# Designing a minibinder for an AsnC family regulator

The target is a bacterial transcriptional regulator of the AsnC family, possibly just one domain of it.

Target sequence: MLSAIVLINVARGQVNETAQRLLEINGVSDVYSVTGEYDLVALVRVAQYDDLSTVVTTHMQKISSIEKTHTLMAFKCFSRADLQQAWDIGIE

A 67-residue minibinder meets it through the binder's helices 2 and 3.

Starting design: SLDRLIREVRELAARVRDRNHRKLAMELLESIVRYYERGGDPDEVRSELMGHKEFVMRVLAEEAANQ

Here is the predicted structure of the unmutated complex.
Amino acid sequence: MLSAIVLINVARGQVNETAQRLLEINGVSDVYSVTGEYDLVALVRVAQYDDLSTVVTTHMQKISSIEKTHTLMAFKCFSRADLQQAWDIGIE
Amino acid sequence: SLDRLIREVRELAARVRDRNHRKLAMELLESIVRYYERGGDPDEVRSELMGHKEFVMRVLAEEAANQ
Repeated sequence: MLSAIVLINVARGQVNETAQRLLEINGVSDVYSVTGEYDLVALVRVAQYDDLSTVVTTHMQKISSIEKTHTLMAFKCFSRADLQQAWDIGIE
Repeated sequence: SLDRLIREVRELAARVRDRNHRKLAMELLESIVRYYERGGDPDEVRSELMGHKEFVMRVLAEEAANQ
């Protein structure tokens, strides 16, 4: 299982529509509208590198309102759900 | 060594002709390298580098078939 964070710039006025299009892509779990140099942050979870490439280089490229992307590989997800699971097995 | 594997994968990624695939391949490699440089687990780093290498080699093979 691979996780990635995709930073996205979109055409002016297209943020909400682009976010909806991104959520239709299999593997995109969440999309955040953010402040700063980027407009959207997409969280992507897929089985393998080829699936990540399909999301970024094929599906996202079909969305004409996307002007720029930057992809970060996420090695570890520290989440309350994962933390709770570790506590529930009783070792710590 | 991990340093040699990193150089090998970087050279492979640089050979990718499609601009979007090359950009993605390099961005993912640099994420792995940064994790390694900050003291990431060498076994995890090696595993991720090998998976990434296989992906890059598959992209290169597809490009060669389409020449």

The site on the target includes a helical face (Y49, D50, L52, S53, V56, T57, Q61), strand residues (L2, T69 to M73) and a loop (F75, K76). All structures and binding changes here are computed predictions, not observations. Each candidate is made from the best design so far, called the parent, and compared with it.

## Candidate 1

What happens when I32→L is made in binder helix 2?

Result: The candidate scores level with the parent, which stays. Isoleucine packs against target M73 and F75, while leucine reaches only F75, so this M73 contact seems dispensable.

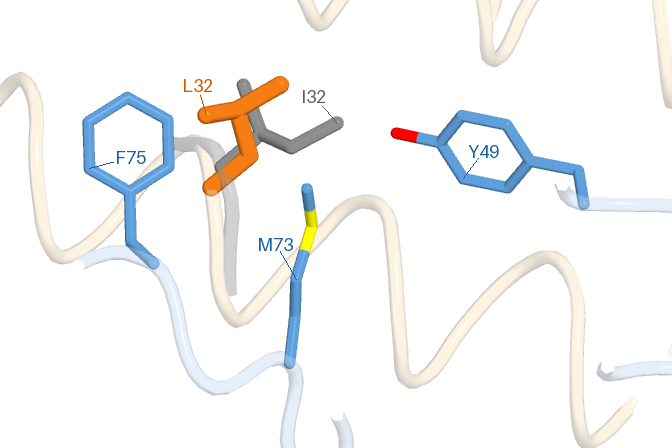
I32→L beside target Y49, M73 and F75, with the old side chain gray, the new one orange and target residues blue. Only one of the repeated predictions is pictured each time, with dashes for its possible hydrogen bonds; the discussion ignores those that don't recur across predictions.

## Candidate 2

How does E27→L, in helix 2, fare?

Result: It underperforms in silico and is dropped. Glutamate rests against target H70 and hydrogen-bonds to it and to the T71 backbone. The leucine variant cannot be placed reliably, plausibly because a hydrocarbon side chain can form neither bond.

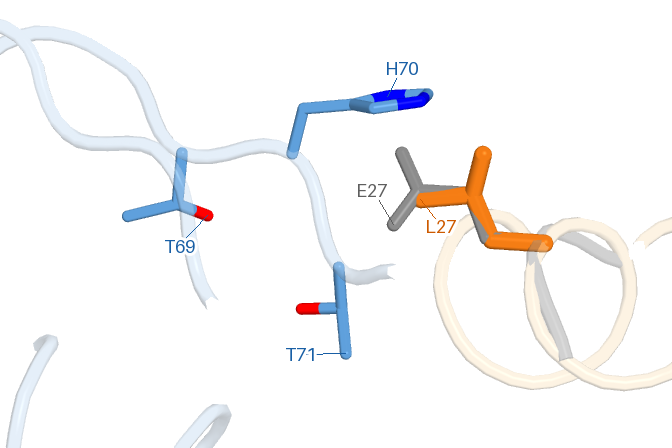
E27→L laid onto the parent's pose, near target T69, H70 and T71.

## Candidate 3

What is the combined effect of H21→A in helix 2 with E44→W and F55→H in helix 3?

Result: The calculation disfavors the set, so the parent remains. In the parent, H21 hydrogen-bonds to target S53 and T57, E44 forms a salt bridge with target K76, and F55 lies against target Y49, D50 and S53. The candidate has no dependable pose, and no single mutation can be blamed.

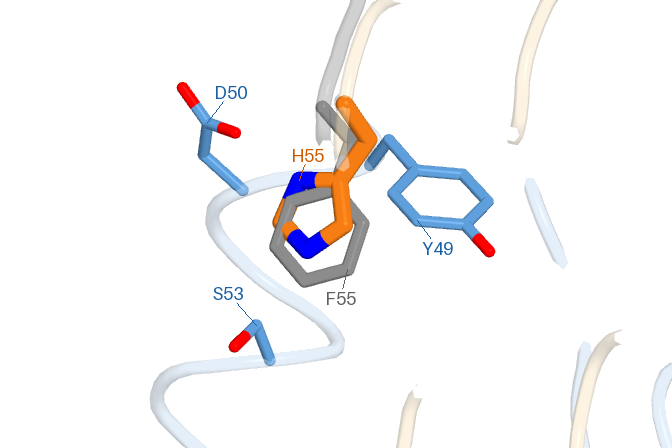
F55→H with target Y49, D50 and S53.

## Candidate 4

How does the design respond to E27→D?

Result: Predicted binding is stronger, and this becomes the parent. Aspartate retains the hydrogen bonds to target H70 and the T71 backbone and adds packing against T71, although binder F55 loses touch with target D50. The shorter acid probably fits more snugly against the strand.

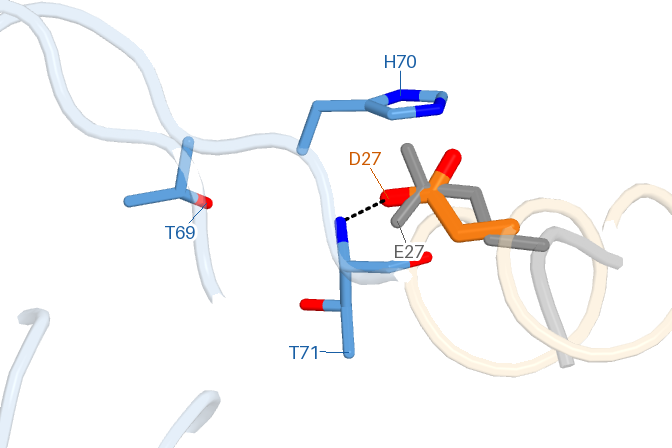
E27→D with target T69, H70 and T71.

## Candidate 5

What follows from F55→L?

Result: This candidate is inferior by the score and is set aside. Phenylalanine covers target Y49 and S53, whereas leucine leaves the binding pose uncertain. A broad aromatic ring may supply packing that a smaller, branched group cannot.

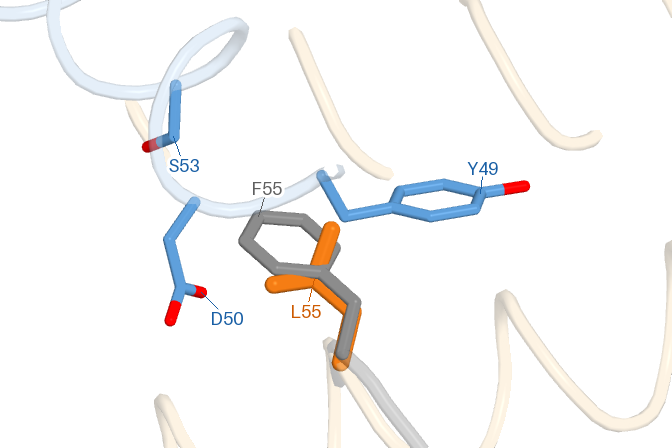
F55→L with target Y49, D50 and S53.

## Candidate 6

How does G51→A, in helix 3, compare?

Result: It outperforms the parent in silico and replaces it. Glycine only grazes target Y49, but alanine's methyl group packs against it. That contact, perhaps helped by alanine's greater preference for helices, appears to outweigh a lost hydrogen bond between binder E48 and target Y49.

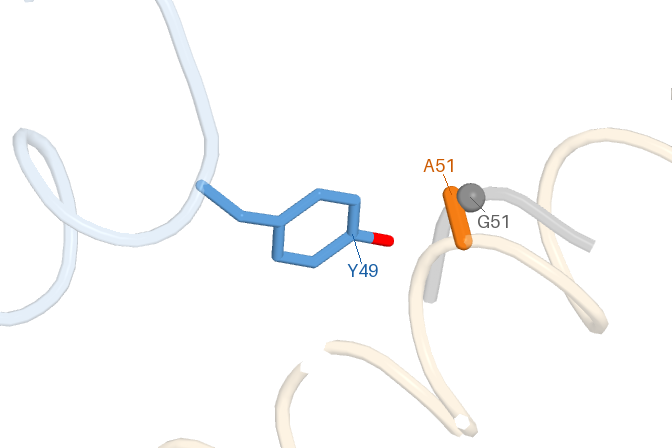
G51→A next to target Y49.

## Candidate 7

What does Y35→F do in helix 2?

Result: Predicted binding is essentially unchanged, and Y35 stays. Both rings sit against target F75, suggesting that the tyrosine hydroxyl adds little.

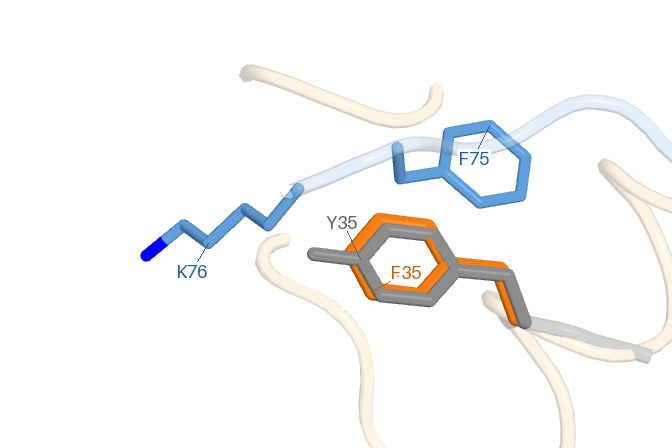
Y35→F with target F75 and K76.

## Candidate 8

What is the outcome of S31→V in helix 2?

Result: It scores far below the parent and is discarded. Serine nestles against target M73 and hydrogen-bonds to its backbone. With valine, no trustworthy pose emerges. Losing the hydroxyl and adding bulk so near the strand could both be costly.

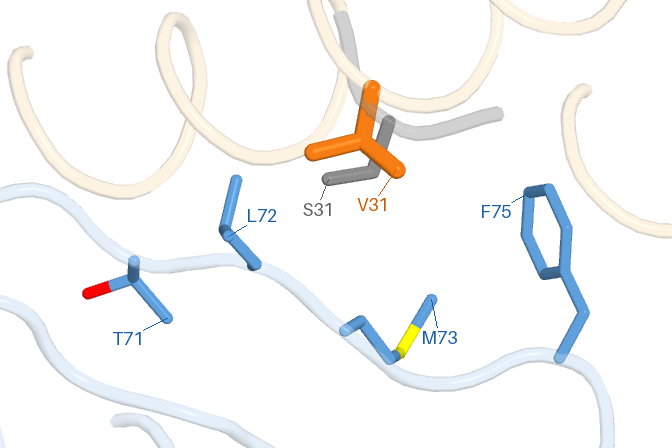
S31→V with target T71, L72, M73 and F75.

## Candidate 9

How do H21→Q, D27→E and A51→G fare together?

Result: Predicted binding is weaker, so the parent stands. Q21 hydrogen-bonds to target S53 instead of T57, while still packing against T57. E27 gives up packing with target T71, and G51 scarcely reaches target Y49. Binder E48 regains its bond to Y49, and binder F55 its contact with target D50. Reversing two earlier gains could explain the decline, leaving glutamine's own effect unknown.

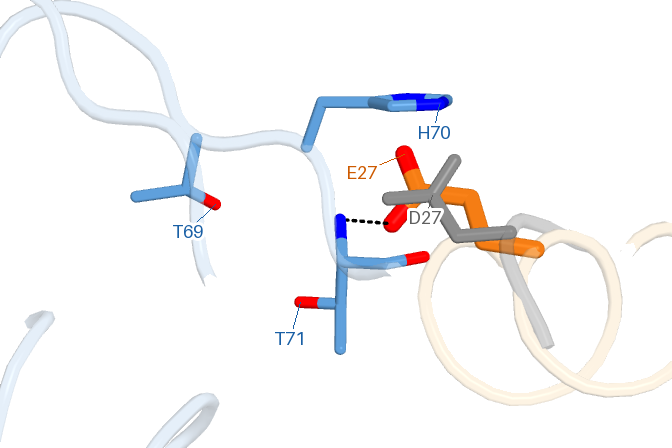
D27→E with target T69, H70 and T71.

## Candidate 10

What happens with S31→M?

Result: The calculation strongly disfavors it, and S31 stays. The modelled complex becomes unreliable without serine, which hydrogen-bonds to the target's M73 backbone. Flexible methionine and branched valine both do poorly, suggesting that this spot needs a small side chain, a hydroxyl or both.

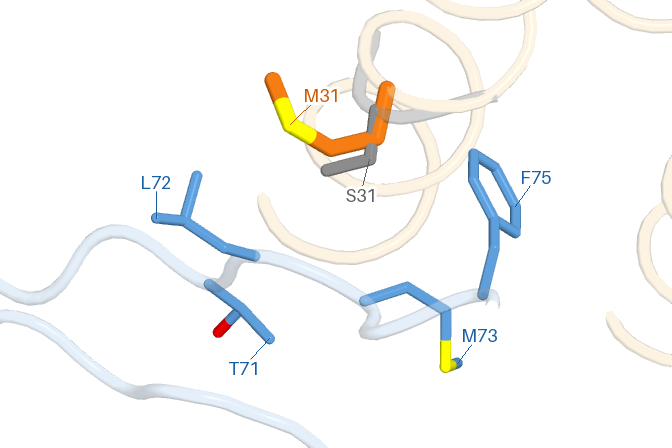
S31→M with target T71, L72, M73 and F75.

## Candidate 11

How does K23→R, in helix 2, perform?

Result: It scores below the parent and is not kept. Lysine hydrogen-bonds to the backbone of target T69, which arginine merely brushes. The charge is the same, so the shape of the side chain's tip probably matters.

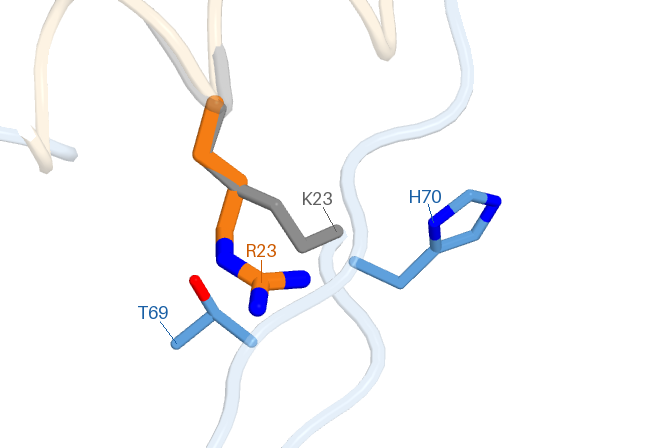
K23→R with target T69 and H70.

## Candidate 12

What comes of combining D27→E with E48→M and A51→R in helix 3?

Result: The trio underperforms in silico and is dropped. E27 again lacks the packing with target T71. M48 contacts target F75 and R51 contacts target Y49, as their predecessors do, and binder H52 gains a hydrogen bond to Y49. The return to glutamate may contribute, but the mutations cannot be judged separately.

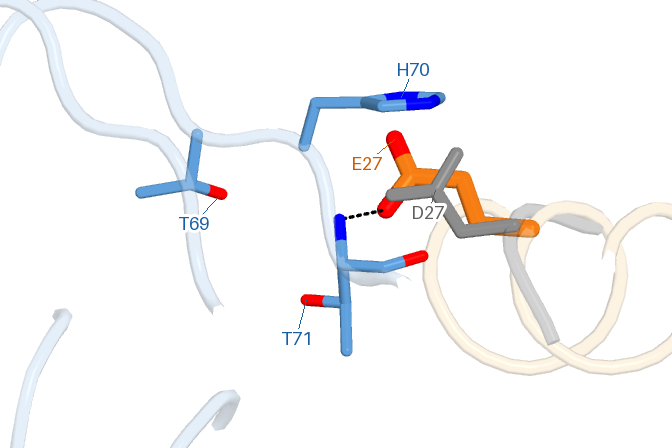
D27→E with target T69, H70 and T71.

## Candidate 13

What is the effect of H52→F in helix 3?

Result: By the score it is far superior, and it becomes the parent. Both rings pack against target Y49, and binder F55 recovers its contact with target D50. These contacts alone hardly explain so large a gain. The less polar phenylalanine may be easier to bury against the tyrosine.

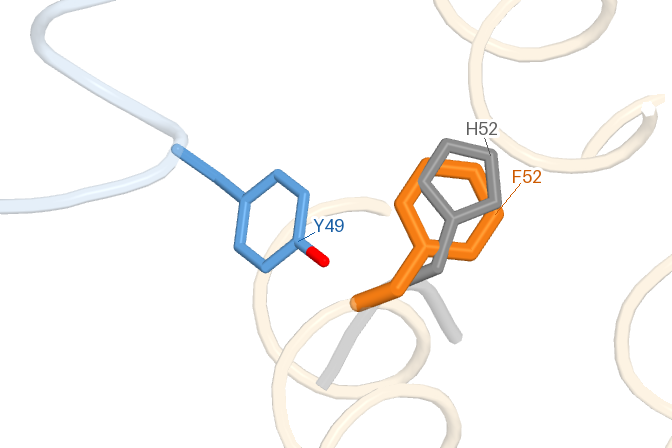
H52→F next to target Y49.

## Candidate 14

How does E48→Q compare?

Result: The calculation finds little difference, so E48 stays. In this parent, glutamate hydrogen-bonds to target Y49 and touches target M73 and F75. Glutamine keeps only the hydrogen bond, so neither the charge nor that packing seems essential.

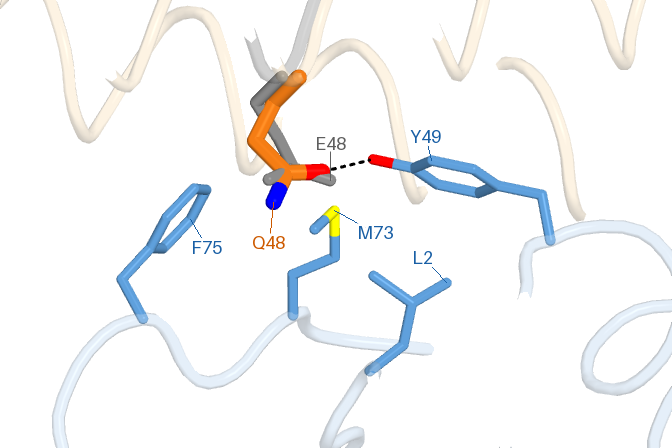
E48→Q with target L2, Y49, M73 and F75.

## Candidate 15

What does H21→Y do?

Result: Predicted binding is weaker, and the parent is retained. Histidine hydrogen-bonds to target S53 and T57, whereas tyrosine only packs against T57. The lost bonds may play a part, or the larger ring may simply fit poorly.

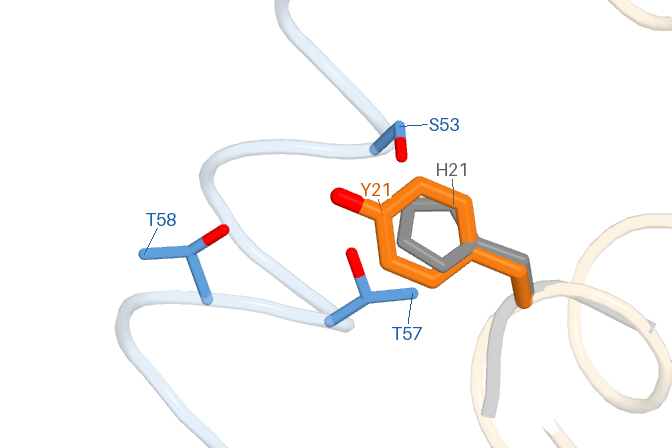
H21→Y with target S53, T57 and T58.

## Candidate 16

What follows from E44→K?

Result: The two designs score about alike, and E44 remains. The salt bridge with target K76 disappears, and lysine makes only glancing contact with target F75. Since even a charge reversal is tolerated, the bridge probably contributes little.

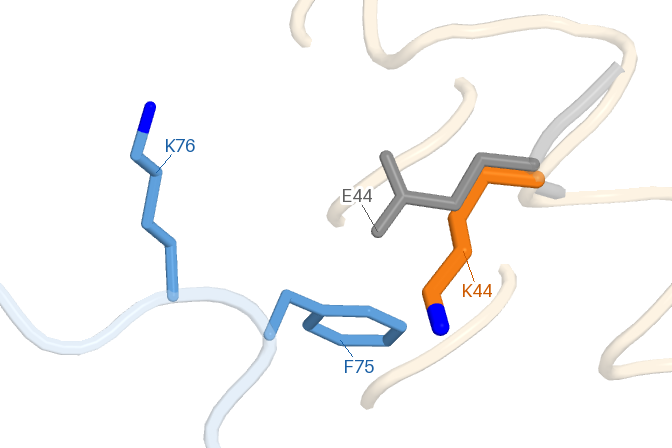
E44→K with target F75 and K76.

## Candidate 17

How do H21→Q, L24→F and L28→V, all in helix 2, fare together?

Result: The calculation favors the set, and it becomes the parent. Q21 packs against target T57 without histidine's hydrogen bonds, so those bonds are not indispensable. F24 keeps leucine's contacts with target S53, V56, T57 and T71 and also reaches target L52. V28 trades L52 for target M73 while still touching target Y49. Elsewhere, binder N20 loses contact with target T57, and binder I32 and E48 with target M73. The smaller valine may make room for the phenylalanine, but no mutation can be credited alone.

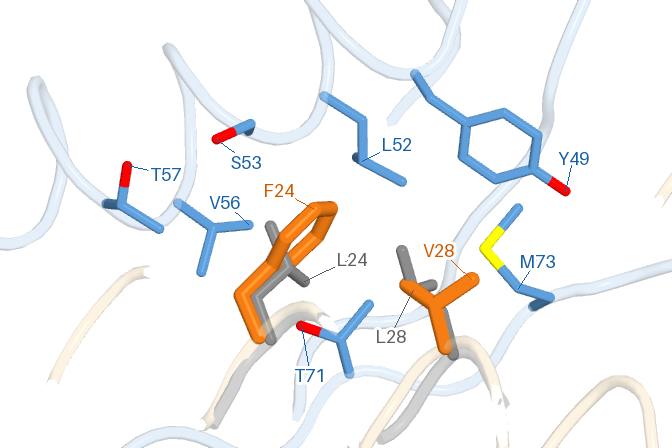
L24→F and L28→V with target Y49, L52, S53, V56, T57, T71 and M73.

## The final design

Candidate 17 is the best overall. It scores far above the starting design, has a confidently predicted interface, and carries H21→Q, L24→F, E27→D, L28→V, G51→A and H52→F.

Final sequence: SLDRLIREVRELAARVRDRNQRKFAMDVLESIVRYYERGGDPDEVRSELMAFKEFVMRVLAEEAANQ

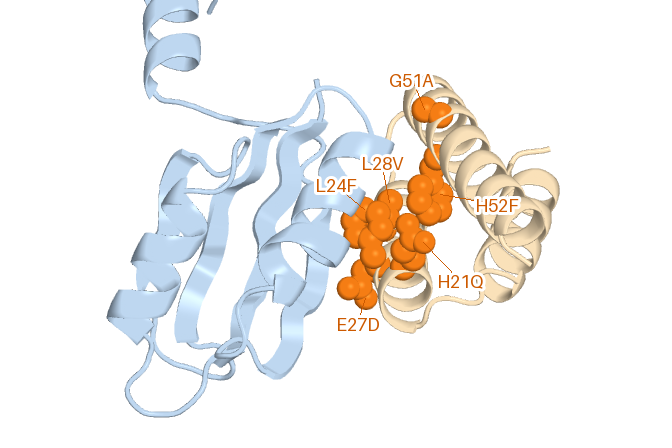
The whole final complex, with the target pale blue, the binder pale orange and side chains that differ from the start as orange spheres.

## What this target wants

Along the target's strand, the predictions favor precisely sized hydrogen-bonding side chains. These are binder K23 at the T69 backbone, D27 at H70 and T71, and S31 at the M73 backbone.

Around target Y49 they favor nonpolar packing, with alanine at binder position 51 and phenylalanine at 52 and 55. Binder F24 and V28 cover the surface between the target's helical face and strand, though they are favored only as a set with Q21. Binder positions 32, 35, 44 and 48 tolerate the single substitutions tried.

The predictions argue most strongly against valine or methionine at binder position 31. They also disfavor leucine at 27 or 55, arginine at 23 and tyrosine at 21.